The target is a THUMP domain-containing protein from Archaea.

Target sequence: MREFNLLVATQRGREDDCMSELWYLLREVGDEKALYDRTGIPGLIIVKSSLNPFEAVRRLRELAEERPWEFRYVLKVTPIEIVVPTDLEKIREAVKDLLGKIAPNETFRVTVNKRATTLSSREVIEAAASVVDRKVDLKNPDKIVQIEILGEVTGVSVLSPLDILSIAKIKENFIRKLRQ

Starting binder: RLSAEELLLLIEILFDKRHEEFMREVRKAMREGGDPEELEKAYRRFKRQYKKRLRKLAEKYFGQ

Predicted starting complex, target first:
Amino acid sequence: MREFNLLVATQRGREDDCMSELWYLLREVGDEKALYDRTGIPGLIIVKSSLNPFEAVRRLRELAEERPWEFRYVLKVTPIEIVVPTDLEKIREAVKDLLGKIAPNETFRVTVNKRATTLSSREVIEAAASVVDRKVDLKNPDKIVQIEILGEVTGVSVLSPLDILSIAKIKENFIRKLRQ
Amino acid sequence: RLSAEELLLLIEILFDKRHEEFMREVRKAMREGGDPEELEKAYRRFKRQYKKRLRKLAEKYFGQ
């Protein structure tokens, strides 16, 4: 099982370009030791950054806001905290291990993105939600229990809504600022 | 005077011209394994050339 702490989206067929671009970008923000691999799923690569994954995303966001043109193949970066075999019980255990990231008065939702699996989204959401004794808010959650199924392995994170880096949004904001 | 989209395009073209050969070298090293010191040298060379060209572009269009 491969260890990773970043899931990166790119255009289908551009995975090698994305990996080399991200090698450069992570070095620009101080990670010279990151490891890169394919998932076998078009448009997705995995990364083991030597940085805390939330810090890596924060630094990449700052870089993208300053130099958005350098992000040609990287489209989205999702921090991943725990990787388990794709199995409902293993997913439930991972979510339970991260429960401390959701304060007792905070709301949550579960987000499931699945690839190459026969598990239904409903089964996964029910398994994950079963161990989270917090209030659900589907529209404006304080935290997101993010579940990323990649065939035989699944990444699990508890995110704040802004912890995912989206390059398209940053480029839109950059262009708007230049027009002023 | 350049529109925001035109300026962004010029910057992207400048970056593209400088990084293509360097990125091929990175991709090759990732695929086959490469000498870390040679990659580090290539990375530093790319950054020097790119910074120099970007500064020239900024001087031309922003009066810097």

All structures and binding effects here are computational predictions, not experimental measurements.

The first trial is L39M, in the binder's second helix, where Leu39 rests against the target's Trp23. Does the swap undermine what the starting design does well? No, predicted binding keeps pace. Methionine reaches the same tryptophan, so either greasy side chain seems to serve. The starting design remains the reference, the best design so far.

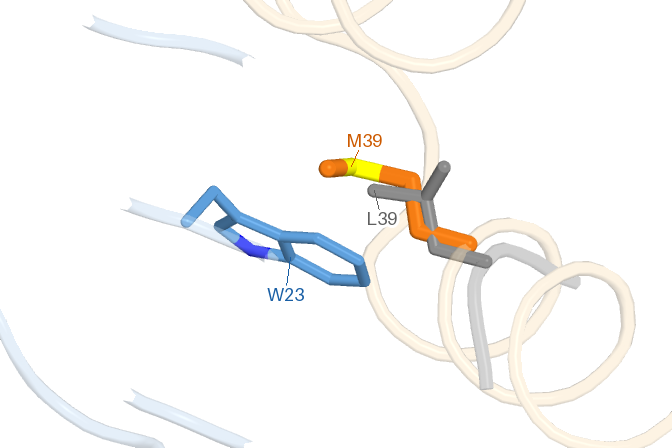
L39M beside the target's Trp23, with the old side chain in gray, the new one in orange and target residues in blue. Dashes in these pictures mark polar contacts in a single prediction; some don't hold up in repeat predictions, and the text doesn't count them.

Phe22, in the binder's first helix, also touches the target's Trp23. Is F22L better, worse or the same for binding? Far better, by prediction, and it becomes the reference. Leucine keeps the tryptophan contact, while the binder's His19 now meets the target's Tyr24 and the binder's Met23 loses it. Perhaps the smaller side chain lets the helix settle more comfortably, though the contacts alone don't explain so large a gain.

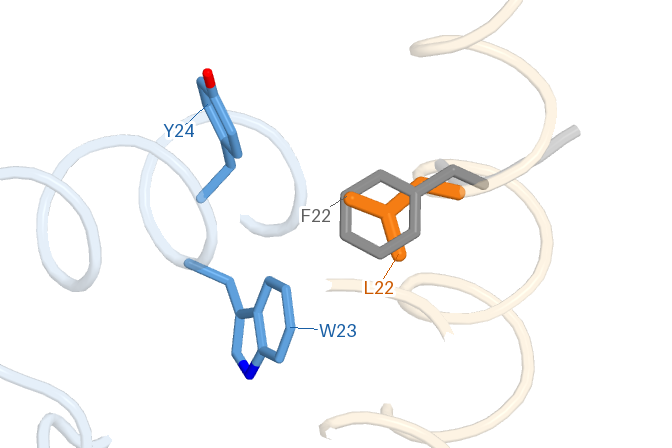
F22L with the target's Trp23 and Tyr24.

Earlier in that helix, Phe15 lies against the target's Tyr24, Trp69 and Glu70. Is F15H going to bind worse? Yes, far worse in the model. Histidine finds no lasting partner, and the binder's Glu12 loses touch with Trp69 too. A smaller, more polar ring is probably a poor match for this aromatic patch.

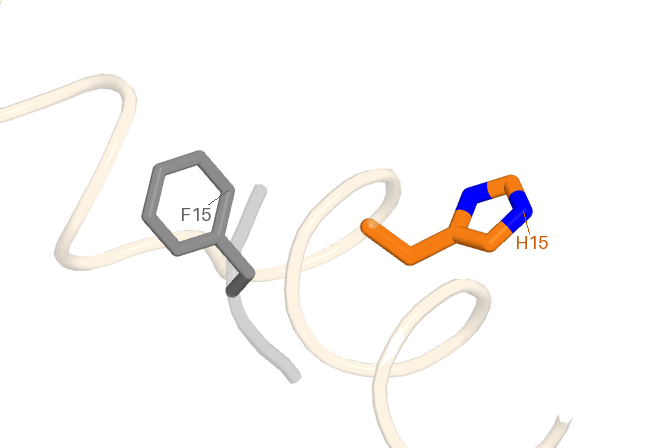
F15H, with the old binder laid onto the new pose and no target residue close enough to be drawn.

The binder's Met30 nestles among the target's Met19, Ser20, Trp23 and Tyr36. Does M30W weaken or strengthen binding? It sharply weakens predicted binding, and the binder can no longer be placed reliably. A flexible methionine can bend to fit between these neighbors, whereas tryptophan's broad, rigid rings likely need more room than there is.

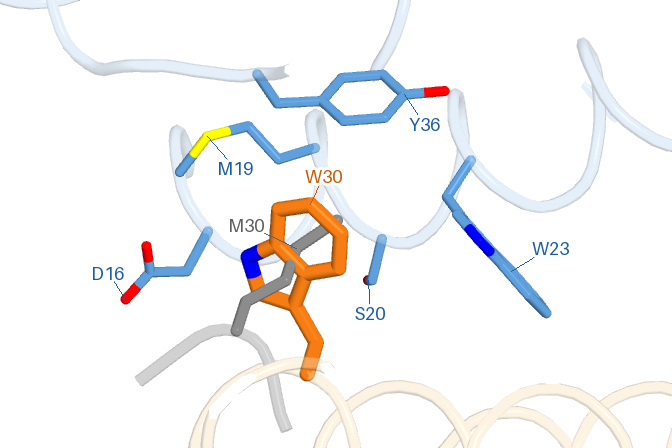
M30W with the target's Asp16, Met19, Ser20, Trp23 and Tyr36.

In the binder's second helix, Glu40 forms a salt bridge with the target's Arg27 and sits near the target's Glu32, a like charge. Is E40D bad news for binding? No, good news: predicted binding rises, and the swap joins F22L in the reference. Both the bridge and the nearby like charge remain, so the contacts don't account for the gain. The shorter aspartate may simply hold its charge in a better spot.

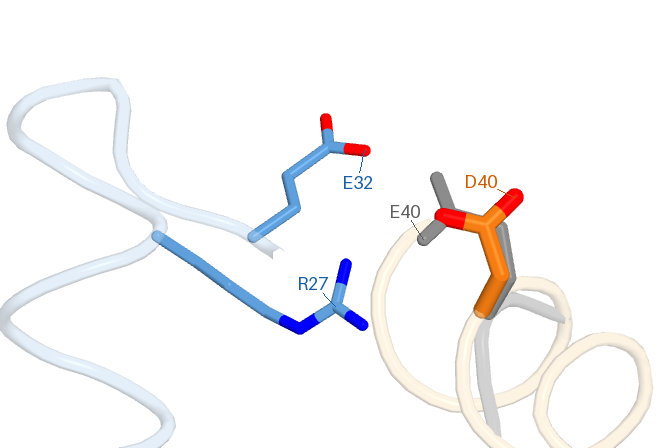
E40D with the target's Arg27 and Glu32.

Met23, on the binder's first helix, leans on the target's Ser20 and Tyr24 in the current reference. Does M23S undermine that design? Yes, predicted binding falls. Serine makes a hydrogen bond to Ser20 but doesn't reach Tyr24. The new bond apparently fails to repay the loss of a long side chain covering the target's helix.

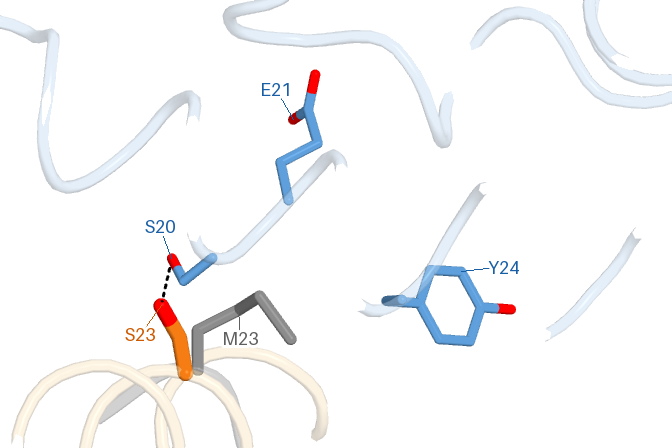
M23S with the target's Ser20, Glu21 and Tyr24.

Near the start of the binder, Leu8 touches the target's Trp69. Does L8V come out better, worse or the same? Worse, the prediction says. Valine gives up Trp69 and meets the target's Phe174 and Leu178 instead. It may be too short to reach the tryptophan, and its branching next to the backbone also suits a helix less well.

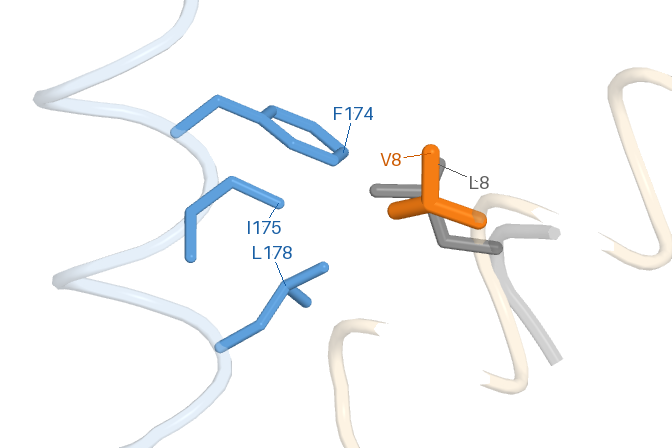
L8V with the target's Phe174, Ile175 and Leu178, the old binder laid onto the new pose.

Glu20, in the binder's first helix, has no consistent partner on the target. Will E20D bind worse? Yes, it is predicted to, even though aspartate gains a salt bridge with the target's Arg72. The contacts offer no clear explanation. Aspartate's weaker preference for helices could contribute, and an exposed salt bridge is often worth little.

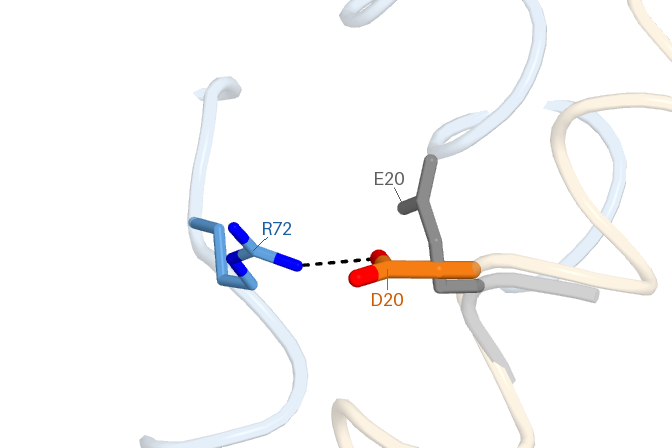
E20D with the target's Arg72.

On the binder's second helix, Phe46 sits against the target's Tyr24. Does F46V weaken or strengthen the interaction? It weakens it greatly in the model. Valine still touches Tyr24, but the first helix rearranges its contacts. The binder's Leu8 and Glu12 lose the target's Trp69, and its Phe15 loses Tyr24. New contacts with the target's Ile175 and Lys171 don't compensate, suggesting that the phenylalanine ring supports the wider fit.

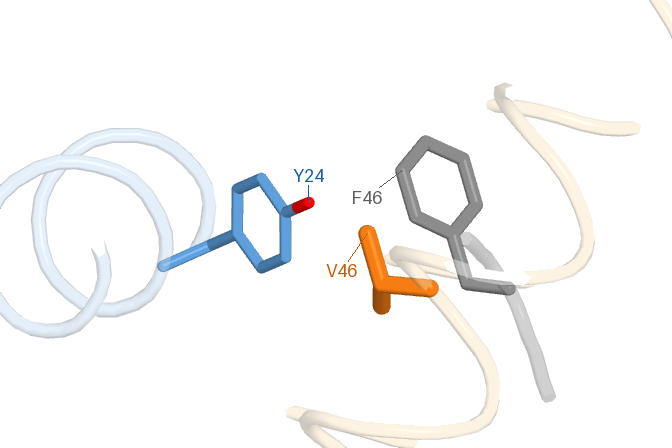
F46V with the target's Tyr24, the old binder laid onto the new pose.

Back at the binder's Leu39, which lies against the target's Trp23, is L39D bad news? Yes, predicted binding suffers badly, and no dependable bound arrangement emerges. Since methionine was tolerated here, the likely requirement is a nonpolar side chain. Aspartate would bring a short, water-loving charge up against the tryptophan.

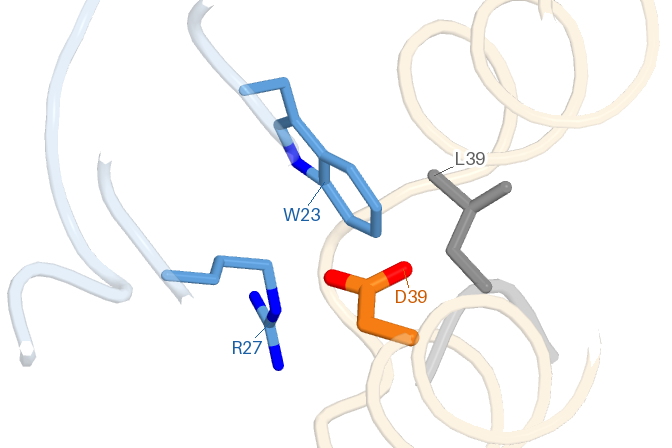
L39D with the target's Trp23 and Arg27.

The next trial returns to the binder's Phe46 and its contact with the target's Tyr24. Does F46M undermine the reference? Yes, severely: the prediction no longer settles on a trustworthy complex. Valine and methionine are both hydrophobic and both fare poorly, so this position seems to need the size and flat shape of an aromatic ring.

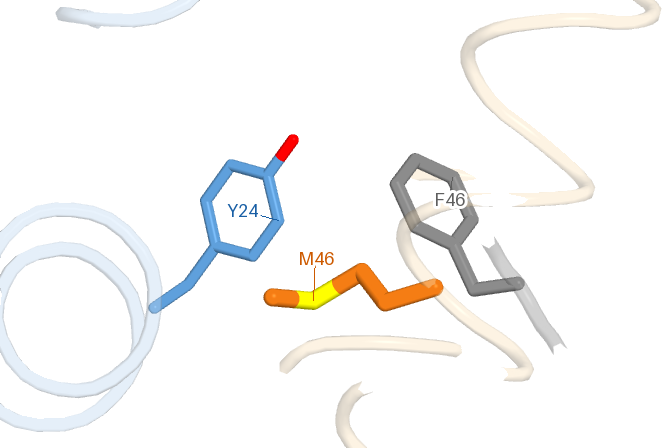
F46M with the target's Tyr24.

The binder's Arg27, in its first helix, touches the target's Asp16 and Ser20 and makes a salt bridge with the target's Asp17. Is R27P better, worse or the same? Far worse by prediction, with the binder's position left uncertain. Proline removes the positive charge facing those acids and lacks the backbone hydrogen that a helix relies on. Either could be responsible.

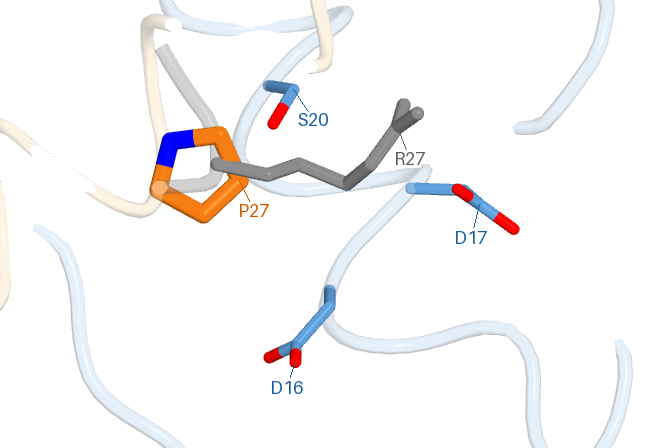
R27P with the target's Asp16, Asp17 and Ser20.

The binder's Asp40 pairs with the target's Arg27, with the target's Glu32 close by. Is D40N going to bind worse? Yes, far worse in the model, which yields no convincing docked structure. Asparagine is almost the same size as aspartate but neutral. Since glutamate and aspartate both form the bridge, negative charge looks essential here, with length a refinement.

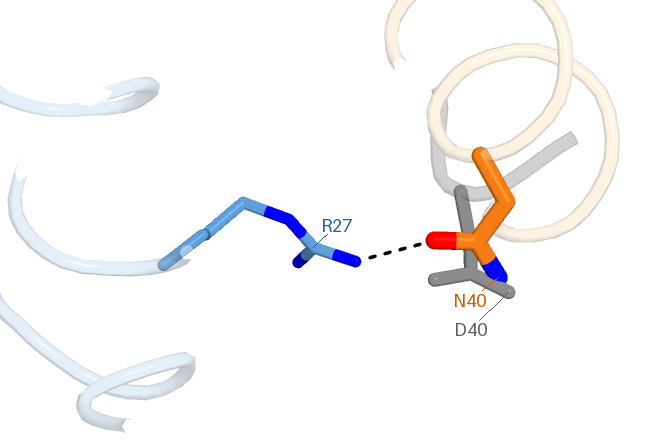
D40N with the target's Arg27.

His19, on the binder's first helix, touches the target's Tyr24. Does H19M weaken or strengthen binding? It strengthens predicted binding and enters the reference alongside F22L and E40D. Methionine keeps the Tyr24 contact, and the binder's Leu8 picks up the target's Leu178. A pliable, nonpolar chain plausibly covers the tyrosine ring better than polar histidine does.

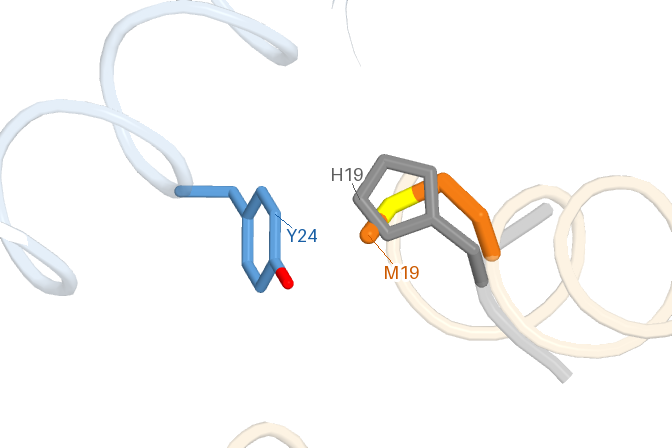
H19M with the target's Tyr24.

Gln49, in the binder's second helix, makes no regular contact with the target. Is Q49E bad news for binding? No, it's neutral news: the prediction hardly moves, and the reference stays as it is. Glutamate doesn't engage the target either, which probably explains why the added charge matters so little.

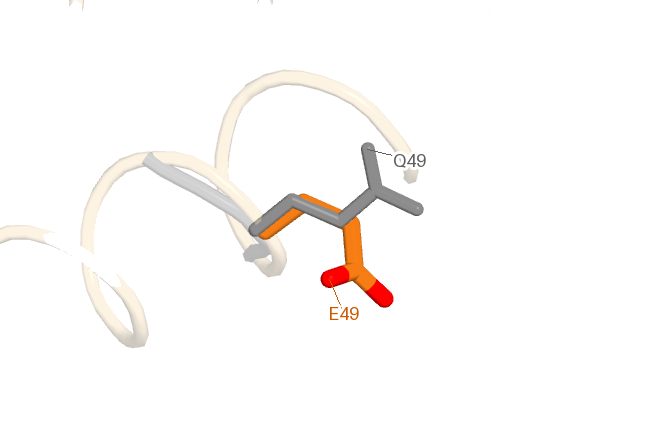
Q49E, with no target residue close enough to be drawn.

In the same helix, the binder's Tyr43 lies across the target's Trp23, Tyr24 and Arg27 and hydrogen-bonds to the target's Glu28. Does Y43M undermine what the reference does well? Yes, predicted binding drops. Methionine touches Trp23, Tyr24 and Glu28, but the hydrogen bond and the Arg27 contact are gone. Tyrosine likely earns its place by offering both a broad ring and a hydroxyl.

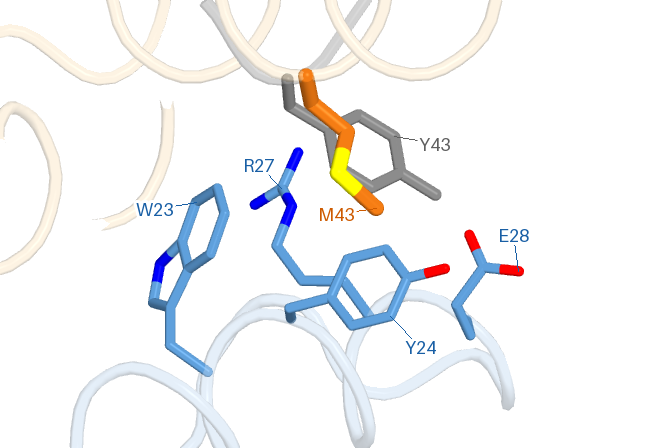
Y43M with the target's Trp23, Tyr24, Arg27 and Glu28.

The best design overall carries H19M, F22L and E40D. It is predicted to bind far better than the starting design, and its interface is modelled with confidence.

Final binder: RLSAEELLLLIEILFDKRMEELMREVRKAMREGGDPEELDKAYRRFKRQYKKRLRKLAEKYFGQ

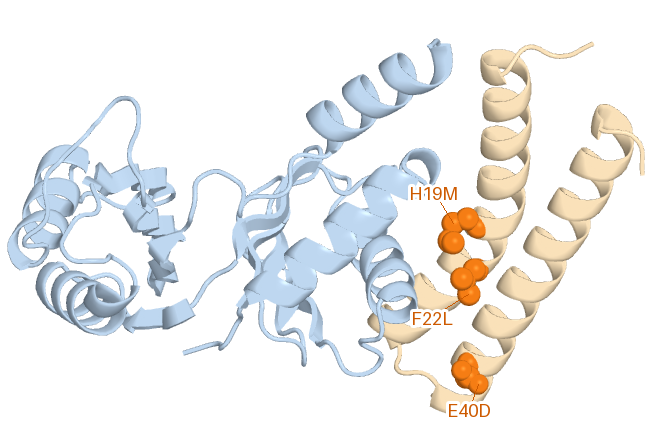
The whole final complex, with the target in pale blue, the binder in pale orange and the side chains that differ from the start as orange spheres.

The predictions favor a binder that covers the target's Trp23 and Tyr24 with well-fitted, largely nonpolar side chains. Around Trp23, that means leucine rather than phenylalanine at binder position 22, leucine or methionine at 39, and methionine rather than tryptophan at 30. Around Tyr24, it means methionine at 19, phenylalanine at 46, and tyrosine at 43, whose hydroxyl also reaches the target's Glu28. The binder's Phe15 links Tyr24 to the target's Trp69, and its Leu8 extends the hydrophobic contact from Trp69 to the target's Phe174 and Leu178. Methionine is also preferred to serine at binder position 23, beside the target's Ser20.

Around this core, the models favor complementary charges, most clearly an acid at binder position 40, preferably aspartate, facing the target's Arg27. The final design also pairs binder Arg27 with target Asp17, binder Asp16 with target Arg72, binder Lys47 with target Glu28 and binder Glu5 with target Arg179, though the last three go untested.

The predictions argue against replacing the binder's aromatic rings at 15, 43 and 46 with smaller or more flexible side chains, shortening 8 or 23, crowding 30, putting an acid at 39, neutralizing 40 or placing proline in the first helix at 27. They also caution against trusting a new hydrogen bond or salt bridge on sight, since the swaps at binder positions 23 and 20 each add one and are still expected to bind worse.